The starting design is a 113-residue nanobody, modelled against a protein from unclassified Candidatus Nanohaloarchaea that contains a ribosomal protein uL30-like ferredoxin-like fold domain. Structures and outcomes here are computed rather than measured, with each verdict drawn from comparing predicted interfaces.

Target: MIVAVQIRGRVDARDKAKKALDHLGLQNRNQAVLLEDNNAIRGQLSVAKDYITYGTVDEETVENLEEASDTSLETGETVNLSPPSGGFKDTRQQVGQGGSLGERNNMDGLVNKMV

Starting nanobody: DVQLVESGGGLVQPGGSLRLSCAASESTFSKRLMAWYRQGPGEQRELVAVIFSKGNTYYADSVKGRFTISRDNAKNMVYLLMSNLRPEDTAVYYCNRNRNGPWGQGTQVTVSS

With both chains numbered sequentially, the binder's CDR1 and CDR2 lie along an acidic target helix running from E60 to A68. Binder L33 and F52 pack against it, S53 and N56 hydrogen bond to it, and K54 forms a salt bridge. CDR3 reaches target D70 and N80 to S82, while binder L47, V50, Y58 and D61 meet the end of the target chain, N112 to V115. Each round makes substitutions in the parent, the best design so far.

## Round 1: N98Y/R99T

This CDR3 pair ranks far worse than the parent. In the parent, N98 hydrogen bonds to target D70 and R99 lies along target N80, L81 and S82. The variant has no reliable pose, so either the bulky tyrosine or the short threonine could be responsible.

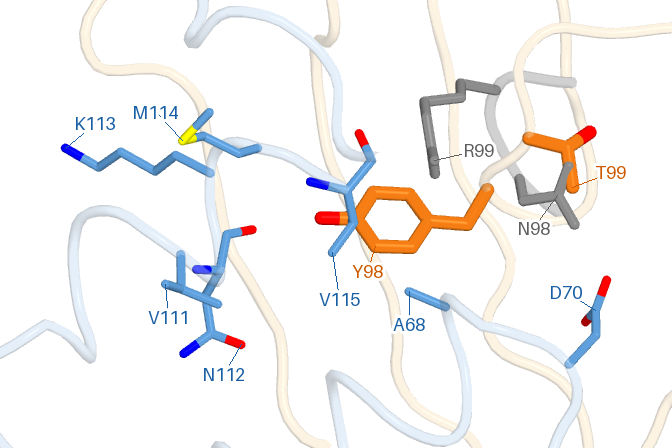
N98Y/R99T laid onto the parent's pose near target D70 and V115, with old side chains gray, new ones orange and target residues blue. In every panel, a dashed line is a polar contact in that particular model; some don't hold up in repeat predictions, and the text doesn't count them.

## Round 2: L33N/N98F

Changing CDR1 and CDR3 together is computed to be highly unfavorable, and no convincing complex emerges. Asparagine puts a polar group where L33 packed against target E67 and A68, and phenylalanine cannot make N98's side-chain hydrogen bond to target D70. Their effects cannot be separated here.

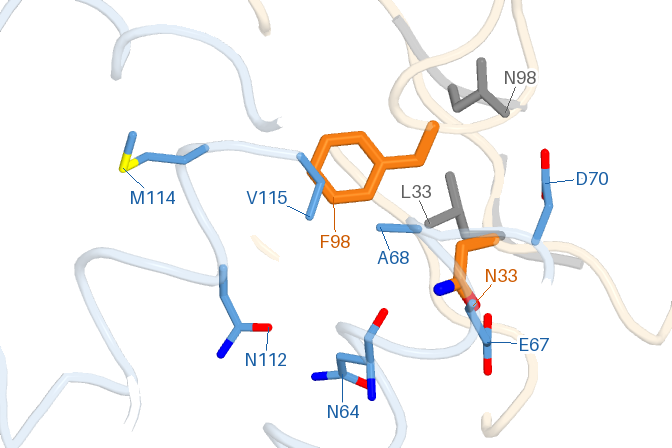
L33N/N98F on the parent's pose, near target E67, A68 and D70.

## Round 3: T28D/N100Y

The variant ranks better and becomes the parent. Position 28 in CDR1 has no lasting target contact before or after. In CDR3, N100 had none either, but Y100 rests against target N80 and hydrogen bonds to its backbone. Binder Y37 also gains packing on target V115, and Y58 a hydrogen bond to target E60. The tyrosine's reach is a plausible explanation, though neither substitution is tested alone.

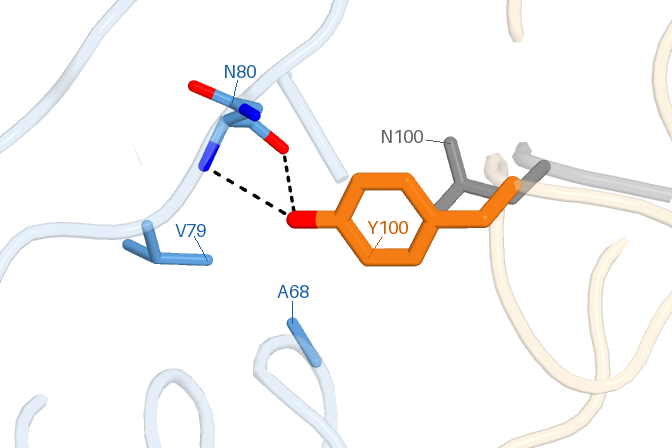
N100Y beside target A68, V79 and N80.

## Round 4: F52N/Y100G

These substitutions rank much worse, leaving the binding mode uncertain. F52 in CDR2 had covered target N64 and E67, and Y100 had met target N80. Losing both rings probably strips packing from separate parts of the interface.

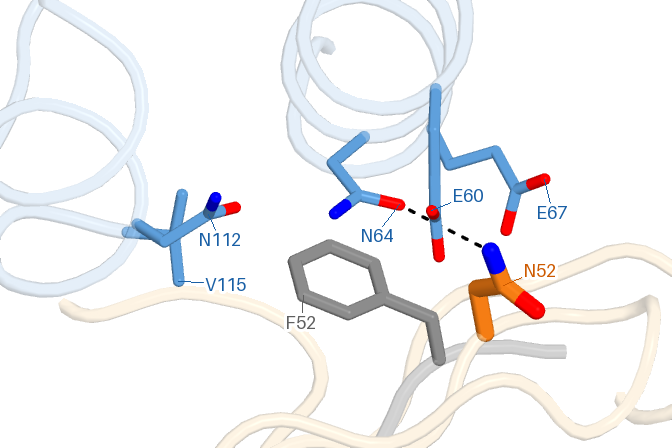
F52N near target N64, E67 and V115.

## Round 5: Y58R

On its own, Y58R is computed to be strongly unfavorable. The CDR2 tyrosine packed on target N112 and hydrogen bonded to target E60, whereas the arginine variant finds no dependable pose. Positive charge might seem suited to an acidic helix, but a flexible side chain may be a poor replacement for a flat ring, especially with target K113 nearby.

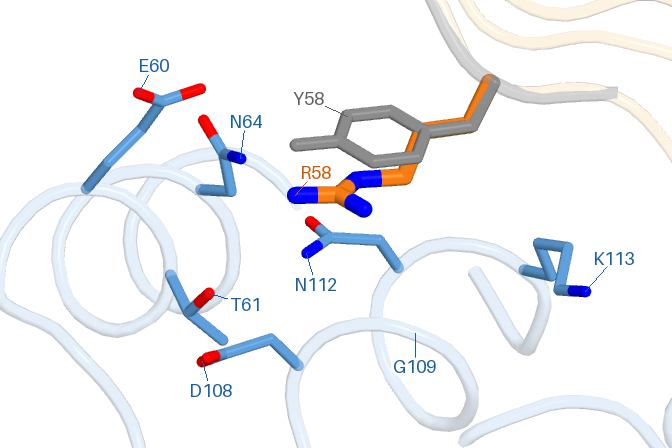
Y58R on the parent's pose, near target E60, N112 and K113.

## Round 6: Y58Q/R99I

The pair ranks far below the parent and cannot be placed with confidence. Glutamine can hydrogen bond but lacks the ring Y58 laid on target N112. Isoleucine replaces an arginine that packed on target N80, L81 and V115 and bonded to the N80 backbone. Either change could matter.

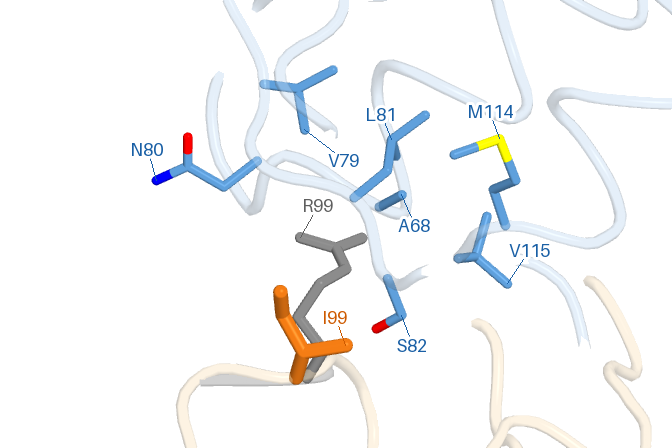
R99I on the parent's pose, near target N80, L81 and V115.

## Round 7: N56S

This CDR2 substitution is computed to be favorable and is carried forward. Serine keeps asparagine's hydrogen bond to target E60 with less bulk. Binder Y58 trades its bond to E60 for one to target N112 and packs on target K113, while F52 also reaches N112. Binder Y37 loses its packing on target V115, and Y100 its bond to target N80. The smaller residue may let the neighboring rings settle better.

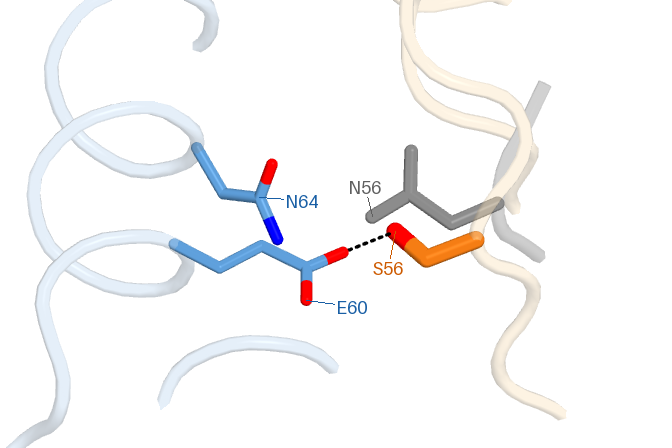
N56S beside target E60 and N64.

## Round 8: R99P

R99P ranks about level with the parent, which stays. By now R99 only packs on target S82, and proline keeps that contact while adding target V115. Binder Y37 and Y100 gain hydrogen bonds to the target backbone, with no net benefit. Positive charge appears dispensable at this CDR3 position.

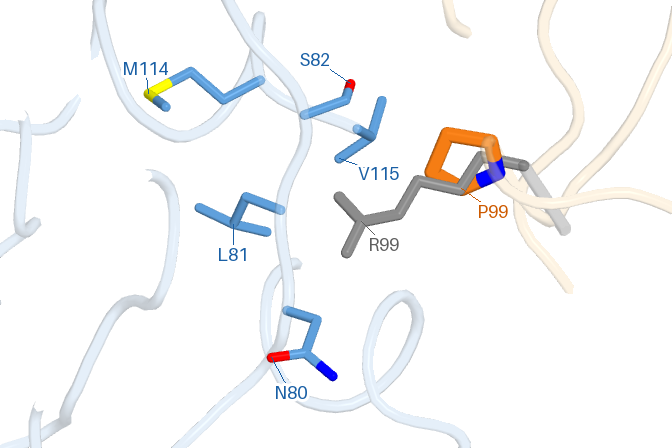
R99P near target S82 and V115.

## Round 9: S53P/Y58N

Together these CDR2 substitutions are computed to be very unfavorable, and the pose is unresolved. S53 held target E67 through its backbone and side chain, but proline has neither an amide hydrogen nor a hydroxyl to offer. Asparagine removes the ring that packed on target N112 and K113. Both losses are plausible causes.

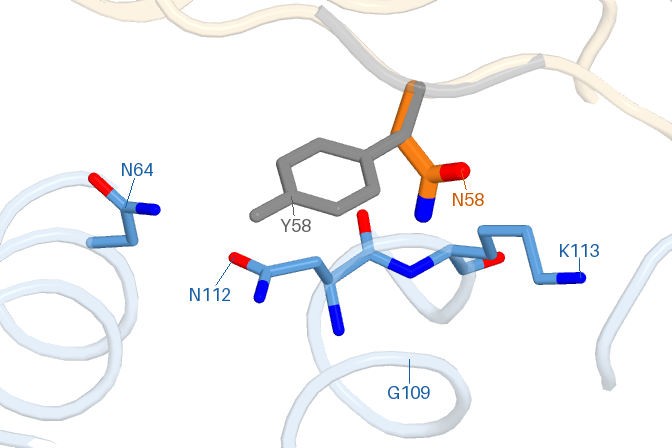
Y58N on the parent's pose, near target N112 and K113.

## Round 10: Y59F

The ranking is essentially unchanged, so the parent is kept. This CDR2 position only grazes target K113 with either ring, suggesting that the hydroxyl contributes little. Binder Y100 regains its bond to the target N80 backbone, to no evident advantage.

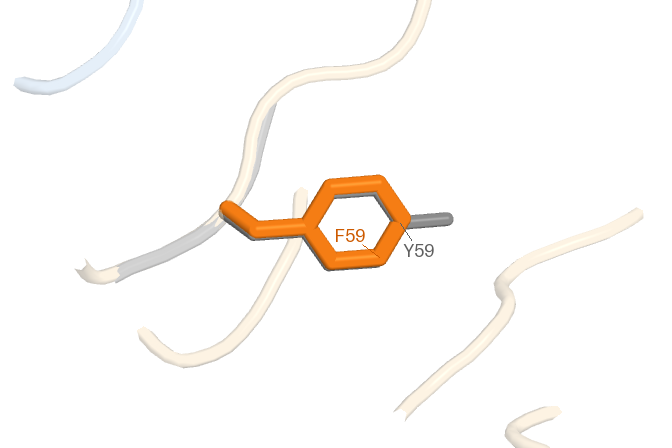
Y59F, with no target residue close enough to be drawn.

## Round 11: K54R/R99Y

This combination ranks better and is the new parent. In CDR2, arginine preserves lysine's salt bridge to target E63. In CDR3, tyrosine extends the packing from target S82 to P83, and proline is a good partner for an aromatic ring. Elsewhere, binder Y37 bonds to the target V115 backbone, E46 packs on target S85, and Y100 on target N80. The gain belongs to the pair, since neither substitution is made alone.

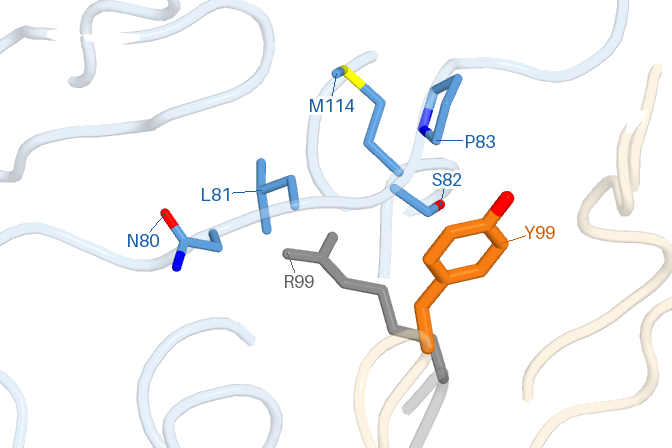
R99Y beside target S82 and P83.

## Round 12: S53E/Y100E

The glutamate pair ranks far worse, with no trustworthy pose. S53 had hydrogen bonded to target E67, and Y100 had packed on target N80 and L81 and bonded to the L81 backbone. Repulsion from the acidic target surface and loss of the ring are both likely costs.

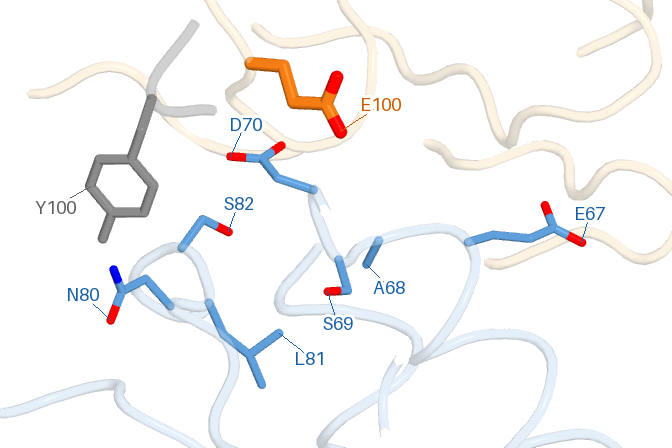
Y100E on the parent's pose, near target E67, D70, N80 and L81.

## Round 13: L33N

Made alone, L33N is computed to be strongly unfavorable. Asparagine retains the backbone hydrogen bond to target E67 and the packing on E67 and A68, but loses leucine's contact with target V115. A polar amide probably sits poorly between the target's alanine and valine, which may also have mattered in round 2.

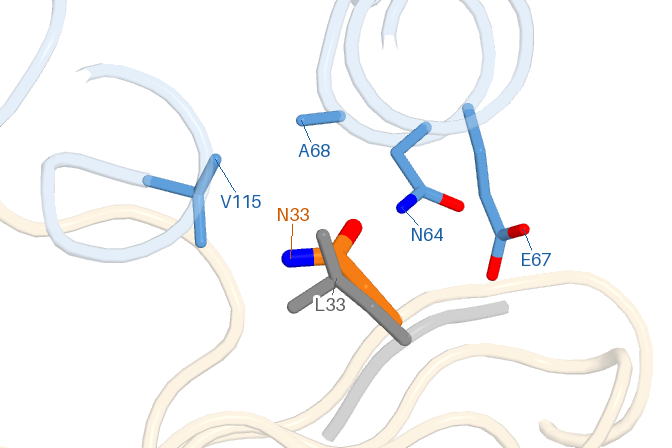
L33N near target E67, A68 and V115.

## Round 14: Y99Q

Y99Q ranks worse than the parent. Glutamine still touches target S82 and adds a hydrogen bond to it, but no longer reaches target P83. Binder Y100 lets go of target L81, and E46 loses its packing on target S85. The ring seems to support CDR3 better than the new bond does.

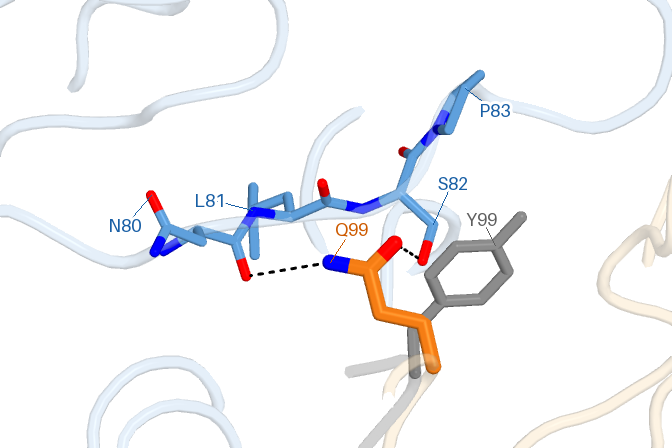
Y99Q near target L81, S82 and P83.

## Round 15: F52L

Although conservative, this substitution ranks much worse. Leucine packs on target N64 and E67 but, unlike phenylalanine, misses V115. Binder Y37 and S56 lose their bonds to target V115 and E60. New polar contacts from binder R54 and Y58 to the helix do not compensate, suggesting that the ring's span from helix to chain end matters more.

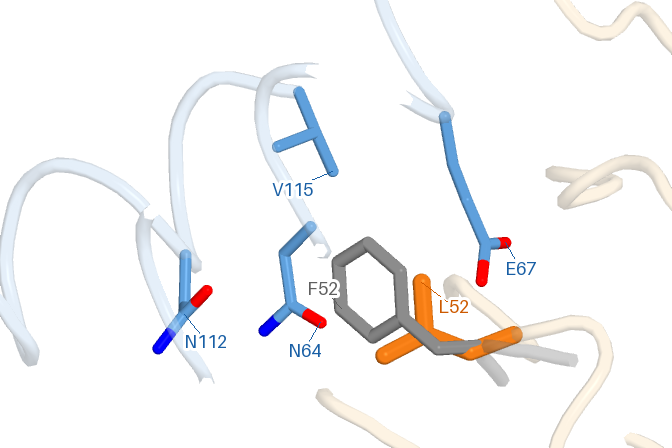
F52L near target N64, E67 and V115.

## Round 16: L33A/Y59L

The pair is computed to be unfavorable. Alanine keeps the contacts with target E67 and A68 but falls short of V115, while position 59 still only brushes target K113. Binder Y58 loses its bond to target N112, and a new salt bridge from binder R97 to target D70 does not rescue the design. The penalty is milder than for L33N, perhaps because alanine adds no polar group, though Y59L clouds the comparison.

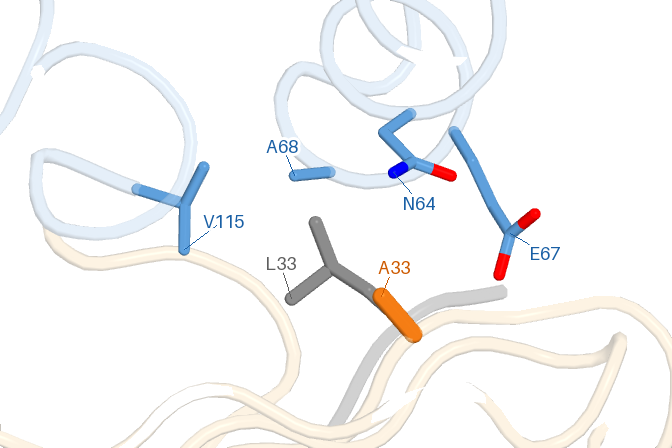
L33A near target E67, A68 and V115.

## What the target wants

The best design is the round 11 parent, carrying T28D/K54R/N56S/R99Y/N100Y. It ranks far better than the start, although its predicted interface is only moderately confident.

Final nanobody: DVQLVESGGGLVQPGGSLRLSCAASESDFSKRLMAWYRQGPGEQRELVAVIFSRGSTYYADSVKGRFTISRDNAKNMVYLLMSNLRPEDTAVYYCNRNYYGPWGQGTQVTVSS

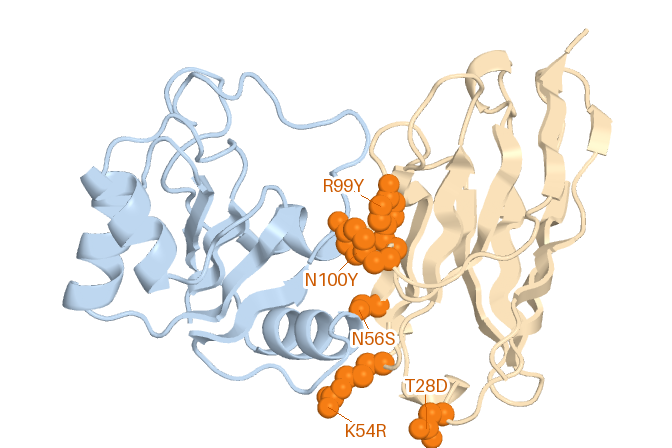
The final complex, with the target pale blue, the binder pale orange and side chains that differ from the start as orange spheres.

The predictions favor nonpolar side chains that bridge the target's helix and V115: leucine at binder position 33 and phenylalanine at 52, with framework Y37, L47 and V50 also gathered around that valine. They favor tyrosine at binder position 58, against target N112. In CDR3, the best design lays Y99 and Y100 across target N80 to P83, although position 99 also tolerates proline in place of arginine.

Polar contacts surround this packing. Serine is preferred to asparagine at binder position 56, facing target E60. The best design also keeps a basic residue at 54 for target E63, S53 for target E67, N98 for target D70 and D61 for target K113, though their individual contributions are not isolated.

The predictions argue against shrinking binder positions 33 or 52, making 33 polar, or removing the ring at 58, and more tentatively against adding acids at 53 and 100. On this target, extra hydrogen bonds and salt bridges repeatedly fail to make up for lost packing.